Engineer: A tryptophan sits in a loop at the binding site on our target, a putative oxidoreductase from Corynebacterium. The binder is a nanobody, and numbering runs sequentially along each chain.

Target: MKSKNCFRPFRNLFVRRILLAMTDPTPTSCQQAAFRDIFRGHPAGVALITATVDGEPAGITVSSVASLSLDPLSISFSLMKRTGSAERILRSRSQLVHFLSDAQSSIARSFAQSSADRFSESQGWQLAETGEPLLADARAVLRVHILDAARAGESTLIAAEVTDVLKAPDPAHPEDDIPALIFKDRRYFSSAQLKSD

Starting binder: EVQLVESGGGLVQAGGSLRLSCAASGRTSFILAVGWFRQAPGKERTFVARIAGHSGATYYADSVKGRFTISRDNAKNTVYLQMNSLKPEDTAIYYCAAKSLLKGGREYAYWGQGTQVTVSS

Folding the sequences together gives this model.
Amino acid sequence: MKSKNCFRPFRNLFVRRILLAMTDPTPTSCQQAAFRDIFRGHPAGVALITATVDGEPAGITVSSVASLSLDPLSISFSLMKRTGSAERILRSRSQLVHFLSDAQSSIARSFAQSSADRFSESQGWQLAETGEPLLADARAVLRVHILDAARAGESTLIAAEVTDVLKAPDPAHPEDDIPALIFKDRRYFSSAQLKSD
Amino acid sequence: EVQLVESGGGLVQAGGSLRLSCAASGRTSFILAVGWFRQAPGKERTFVARIAGHSGATYYADSVKGRFTISRDNAKNTVYLQMNSLKPEDTAIYYCAAKSLLKGGREYAYWGQGTQVTVSS
Repeated sequence: MKSKNCFRPFRNLFVRRILLAMTDPTPTSCQQAAFRDIFRGHPAGVALITATVDGEPAGITVSSVASLSLDPLSISFSLMKRTGSAERILRSRSQLVHFLSDAQSSIARSFAQSSADRFSESQGWQLAETGEPLLADARAVLRVHILDAARAGESTLIAAEVTDVLKAPDPAHPEDDIPALIFKDRRYFSSAQLKSD
Repeated sequence: EVQLVESGGGLVQAGGSLRLSCAASGRTSFILAVGWFRQAPGKERTFVARIAGHSGATYYADSVKGRFTISRDNAKNTVYLQMNSLKPEDTAIYYCAAKSLLKGGREYAYWGQGTQVTVSS
């Protein structure tokens, strides 16, 4: 993949300051390319968010899930759109957040893009008691409901309260831990490939 | 897969009532919603009512709102359509249909054979 050469050392900061003062404060295509390059290299855990609204299922792969608070028990994540599956997730009463295993890169890819291969029998779906599509083989599964949301352009940043823990790693049996799916450099990796200090 | 069987149709005078049943069998644990549709002679099939398989949320076509009630009995895997204040224009073949997670979940993938409702004036 070729990227624009938007990042270079500056020998004369005065020249750069003059150019910035003469331009629209809107980010340039060069700044946008640099931003994408930074996040492409930033490793992220992969999650799959699911919901069902009025009998219509939705699912979206995200790499933005973070722990937010212990009181209330909460997480944050972002959705890049407010249409289609994202719209259904945003108006759903509850959602499941699946922390994906390193064996689930195919399903992660299916829900990261528009695809006809969603909710197929080969993907191992169940329905939770509250109606959300469930991947019981995920590394961990939380049920959440949205507390608040903030818009940034086409994206939405969500704070959600955890209402149930459907599956979690067992700290008494760390030998049973399932390696996580990691996304970096447009590729999927296993957390088992990481070296600890 | 899922099999749907409608029952309860028949002949009724205008102003009367009927209750239709839709019994589901097979892989019913993946049903997301059950709906009723109807087809009058020479016309296209049209939506009547829907009930969500988990939440129980209901939705009705404007032409039947206030007169028809959709409900379910999960123990029997059966969805009902209570039709009150029937009018001659309600005359149609009534079909039960189901959305399944394993068939993409957005389309009614399973259909019954239909039951005739005839409303005489």

How does the binder meet that tryptophan?

Analyst: Its CDR3 residue Leu101 lies against it, the target's Trp125, and against Pro57, Phe119, Leu127 and Pro133. All structures and outcomes here come from computation, not measurement.

Engineer: The binder's Leu32, in CDR1, rests on the target's Gly55, Pro57 and Leu127. Would Leu32Phe be a step backward?

Analyst: Yes, predicted binding worsens, and the starting design remains the running best. The mutant has no reliable placement on the target. Perhaps a rigid ring is too bulky where leucine fits.

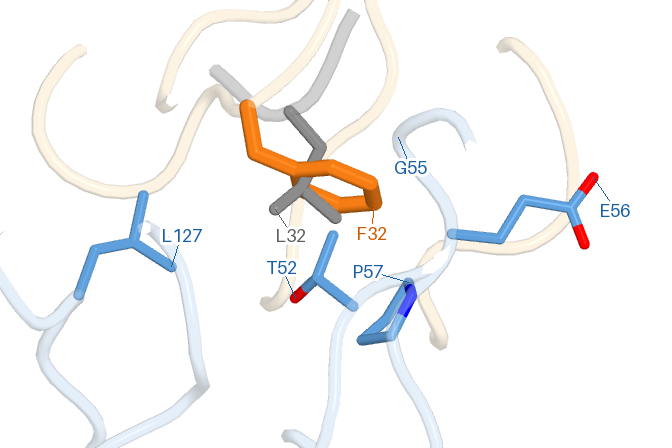
Leu32Phe near the target's Gly55, Pro57 and Leu127, with the old side chain gray, the new one orange and target residues blue. Each close-up shows one of several predicted models, with close polar atoms joined by dashes; only those that persist from model to model count as bonds in the text.

Engineer: Ala57, in the binder's CDR2, only grazes the target's Asp54. Would Ala57Ser strengthen the grip?

Analyst: Yes, the predicted grip strengthens, making this the running best. Serine hydrogen-bonds to Asp54, plausibly because it adds a donor with little bulk. The binder's Phe30 also gains the target's Gln126, while its His54 stops packing on Glu129.

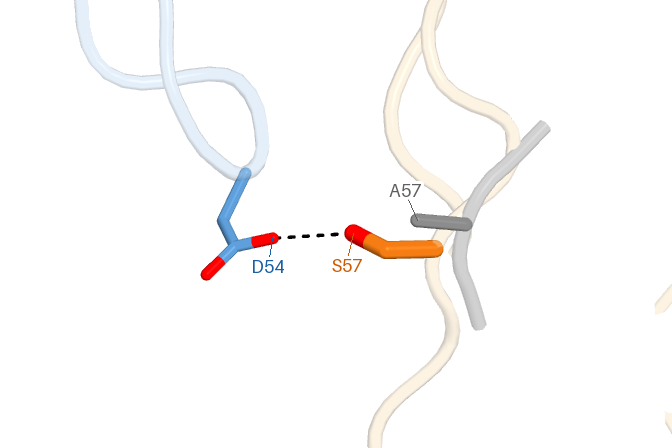
Ala57Ser beside the target's Asp54.

Engineer: In CDR3, Gly105 brushes the target's Gly55, Glu56 and Pro57, and Arg106 brushes Glu56. Briefly: Gly105Pro with Arg106Tyr, and binding?

Analyst: A predicted improvement, so both join the running best. Pro105 settles on the target's Pro57. Tyr106 lies against Glu56, Pro57 and Arg88, and hydrogen-bonds to Pro57's backbone. Proline may steady the loop, while tyrosine brings a broad ring without a positive charge near Arg88. This mutant cannot divide the credit.

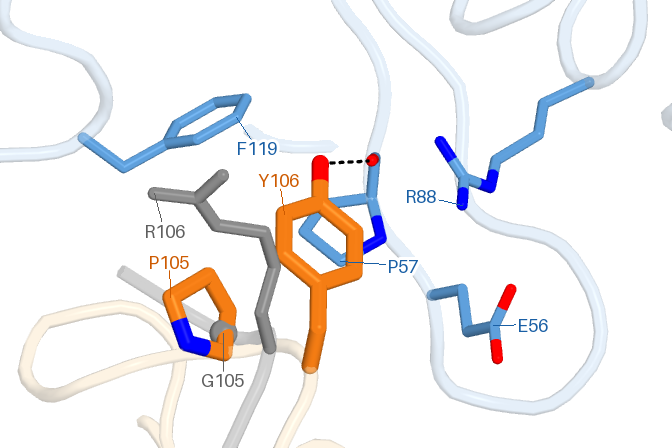
Gly105Pro and Arg106Tyr with the target's Glu56, Pro57, Arg88 and Phe119.

Engineer: The binder's Phe30 leans on Trp125, Leu32 on Gly55, Pro57 and Leu127, and Ser57 bonds to Asp54. Would Phe30Tyr, Leu32Val and Ser57Glu together set us back?

Analyst: Yes, predicted binding worsens greatly, and none is kept. No dependable complex emerges. Valine may be too short, and glutamate could repel Asp54, but no single mutation can be blamed.

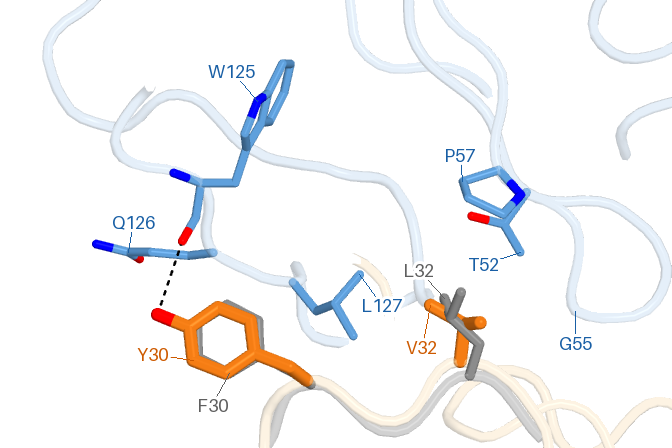
Phe30Tyr and Leu32Val near the target's Gly55, Pro57, Trp125 and Leu127.

Engineer: The binder's Ser55 in CDR2, and Glu107 and Tyr108 in CDR3, make no stable target contact. Would Ser55Glu, Glu107Lys and Tyr108Phe tighten its hold?

Analyst: Yes, the modelled hold tightens, and all three enter the running best. Glu55 just reaches the target's Arg93, an opposite charge, while Lys107 and Phe108 still make no lasting contact. Other packing shifts both ways, so the contacts don't really explain the gain.

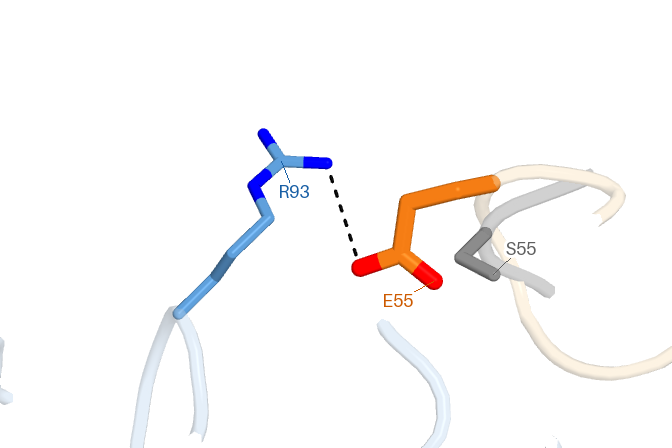
Ser55Glu near the target's Arg93.

Engineer: Now Glu55 skims Arg93, and Tyr106 packs against Glu56 and Pro57, bonding to the latter's backbone. In short: Glu55Ser with Tyr106Ser?

Analyst: They impair predicted binding, and the running best stands. Ser55 hardly meets the target's Asp54, and Ser106 hardly meets Glu56. The binder's His54 gains contacts and its Lys99 forms a salt bridge with Glu56, apparently without compensating. Losing the tyrosine is a likely cost, though both mutations could contribute.

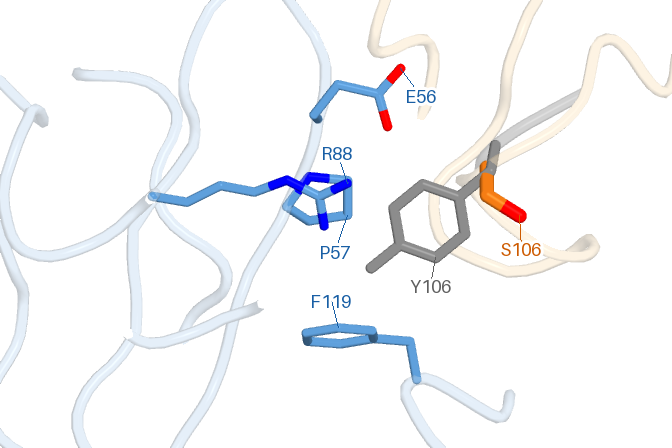
Tyr106Ser with the target's Glu56, Pro57, Arg88 and Phe119.

Engineer: The binder's Phe30 currently lies on Gln126, while Ser100 in CDR3 has no regular contact. Would Phe30Leu with Ser100Tyr lose ground?

Analyst: Yes, predicted binding worsens, so both are dropped. Leu30 still meets Gln126, Tyr100 finds no steady partner, and Lys99 bridges to Glu56. Those contacts give no clear reason for the decline.

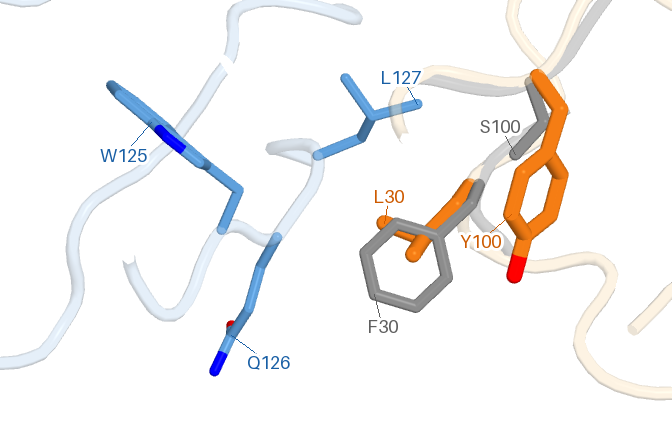
Phe30Leu and Ser100Tyr, with the target's Trp125, Gln126 and Leu127.

Engineer: Would Ser100Tyr alone, replacing that unengaged serine, strengthen the grip?

Analyst: No, it weakens the predicted grip and is not kept. Tyr100 again makes no stable contact, and neighbouring Leu101 loses the target's Pro133. The ring may disturb the loop's shape. It could also account for the previous decline, leaving the effect of Phe30Leu unknown.

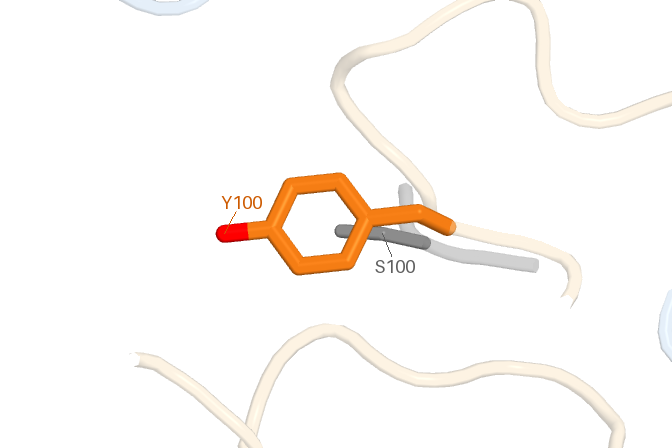
Ser100Tyr, with no target residue near enough to draw.

Engineer: The binder's Tyr106 has its packing on Glu56 and Pro57 and its backbone hydrogen bond. Briefly: Tyr106Arg and binding?

Analyst: It is predicted to impair it, so tyrosine stays. Arginine makes a salt bridge with the target's Glu56, but gives up the Pro57 contacts and puts positive charge near Arg88. Since Pro105 is unchanged, this isolates the advantage of tyrosine, which probably suits a spot flanked by both charges.

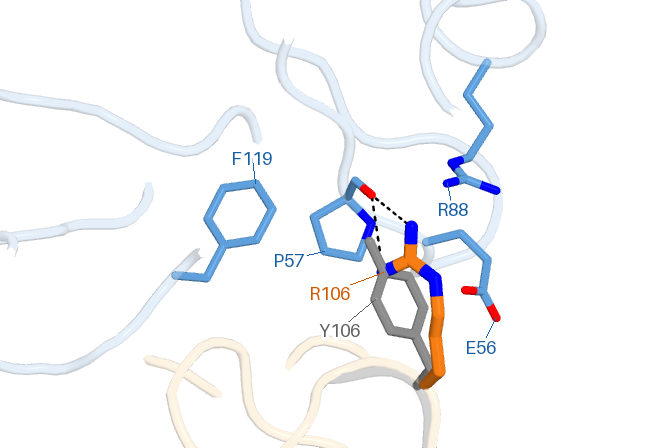
Tyr106Arg among the target's Glu56, Pro57, Arg88 and Phe119.

Engineer: Back to the binder's Leu32, against Gly55, Pro57 and Leu127. Would Leu32Asn be a step backward?

Analyst: Yes, a large one in predicted binding, and leucine stays. The mutant's position on the target is uncertain. Asparagine is close to leucine in size but polar, and phenylalanine also fares worse, suggesting that both nonpolar character and shape matter.

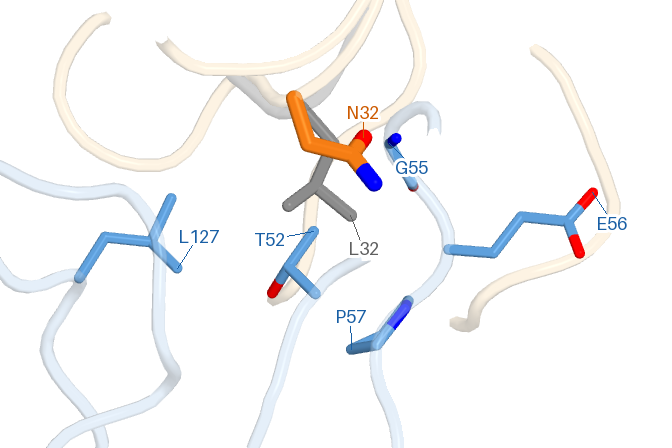
Leu32Asn laid onto the earlier design's pose, near the target's Gly55, Pro57 and Leu127.

Engineer: The binder's Ser57 hydrogen-bonds to the target's Asp54. Would Ser57Arg give a firmer hold?

Analyst: No, the predicted hold is far weaker, and serine remains. There is no trustworthy bound arrangement, although arginine could in principle pair with aspartate. Space may be the limit: alanine and serine are accommodated, whereas the mutants carrying arginine or glutamate both fare poorly.

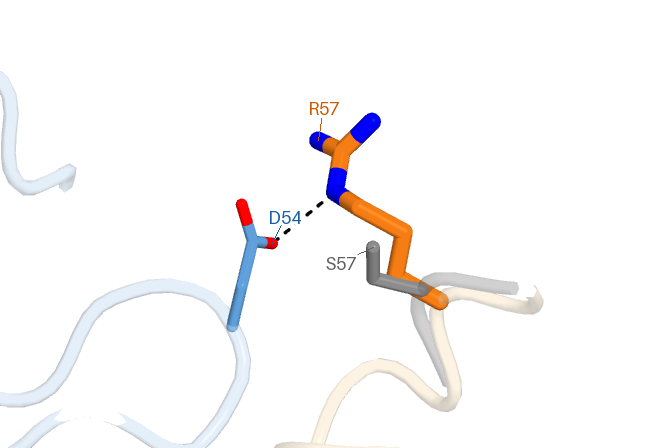
Ser57Arg beside the target's Asp54.

Engineer: Gly53, in the binder's CDR2, scarcely touches the target's Gly55. In short: Gly53Ile and binding?

Analyst: A large predicted improvement, and the new running best. Ile53 itself has no steady target contact. However, the binder's Glu55 now packs on Thr52 and hydrogen-bonds to Val53's backbone, while its His54 gains Gly131 and loses a backbone bond to Glu129. Replacing flexible glycine with a branched residue may hold CDR2 in a shape that presents its neighbours better.

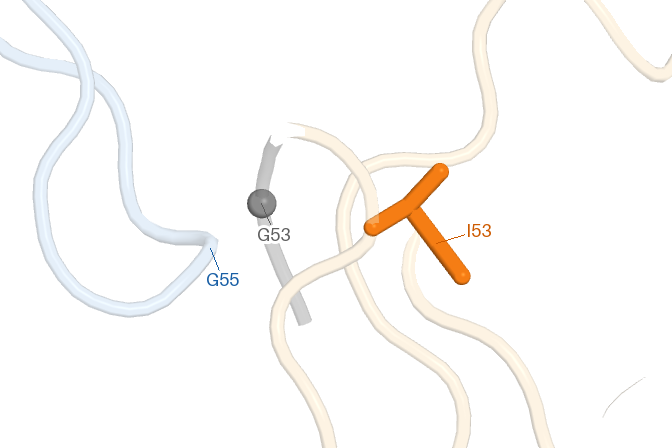
Gly53Ile near the target's Gly55.

Engineer: The binder's Glu55 now lies on Thr52 and Val53, bonding to the backbone of Val53 and Asp54. Leu102, in CDR3, rests on Glu121 and Trp125. Would Glu55Lys with Leu102Pro set us back?

Analyst: Yes, predicted binding worsens sharply, and neither carries forward. No reliable complex is found. Lysine cannot accept hydrogen bonds as glutamate does and might repel the target's Arg93, while proline could distort CDR3. Either or both may be responsible.

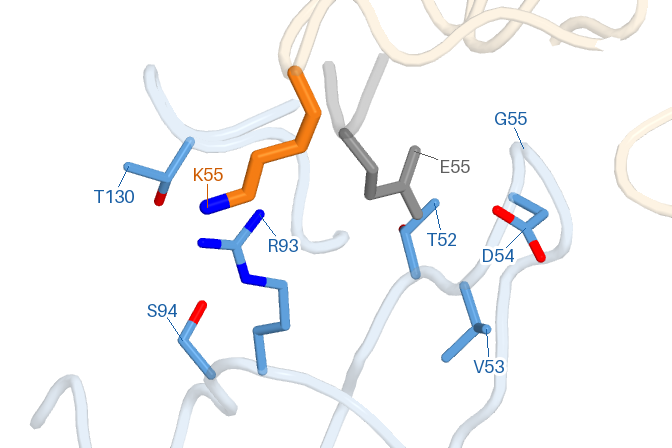
Glu55Lys near the target's Thr52, Val53, Asp54 and Arg93.

Engineer: The binder's Pro105 sits against the target's Pro57. Would Pro105Val strengthen the grip?

Analyst: No, the computed grip weakens, so proline stays. Valine keeps Pro57 and adds Phe119, but the binder's Leu102 loses Trp125, and Tyr106 stops packing on Glu56 and Pro57. Proline's value probably lies in positioning its neighbours.

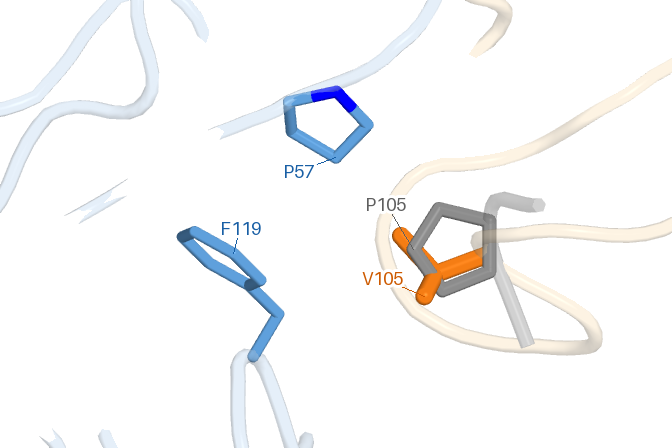
Pro105Val with the target's Pro57 and Phe119.

Engineer: Ala33, in CDR1, grazes the target's Gly55, and Leu102 meets Glu121 and Trp125. Briefly: Ala33Leu with Leu102Val?

Analyst: They impair predicted binding, and the running best is unchanged. Leu33 packs against Gly55 and Pro105 gains Phe119, but Val102 keeps only Glu121. The binder's Lys99 loses its salt bridge, and Tyr106 loses Glu56 and Arg88. Shorter reach at 102 or crowding at 33 could shift CDR3, and this mutant cannot distinguish them.

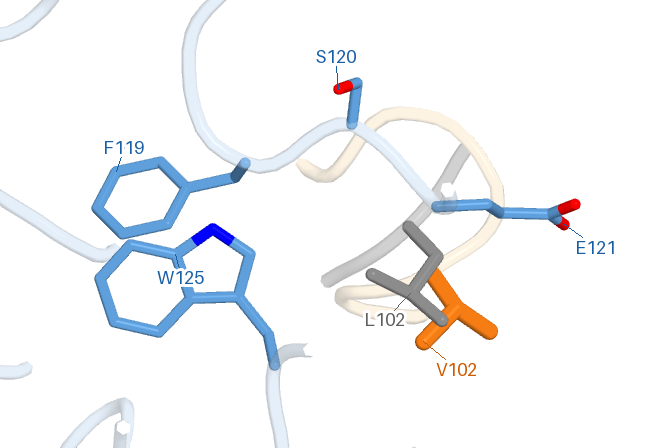
Leu102Val with the target's Phe119, Ser120, Glu121 and Trp125.

Engineer: Which design is best overall?

Analyst: The one carrying Gly53Ile, Ser55Glu, Ala57Ser, Gly105Pro, Arg106Tyr, Glu107Lys and Tyr108Phe. It is predicted to bind far better than the start, with a confidently modelled interface.

Its sequence: EVQLVESGGGLVQAGGSLRLSCAASGRTSFILAVGWFRQAPGKERTFVARIAIHEGSTYYADSVKGRFTISRDNAKNTVYLQMNSLKPEDTAIYYCAAKSLLKGPYKFAYWGQGTQVTVSS

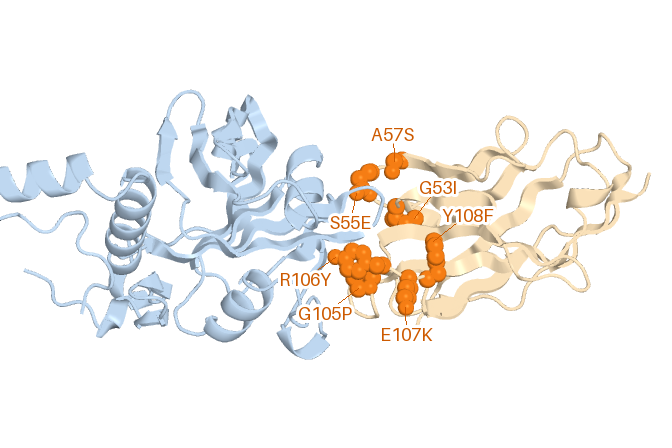
The whole final complex, with the target pale blue, the binder pale orange and side chains that differ from the start as orange spheres.

Engineer: So what does this target want from a binder?

Analyst: The predictions favor a nonpolar centre, with the binder's Leu32 and Leu101 against the target's Pro57 and Leu127, and Phe30, Leu101 and Leu102 around Trp125. Salt bridges join the binder's Arg27 to Glu121 and its Lys99 to Glu56, though neither position is varied here.

In CDR2, they favor a small hydrogen-bond donor at 57 facing the target's Asp54, and isoleucine at 53, apparently helping Glu55 reach the target's backbone. In CDR3, they favor proline at 105, probably for loop shape, and tyrosine at 106, a neutral ring between the target's Glu56 and Arg88.

They disfavor phenylalanine or asparagine at the binder's position 32, arginine at 57 or 106, tyrosine at 100 and valine at 105. Above all, they favor preserving the fit of neighbouring residues over adding one attractive contact.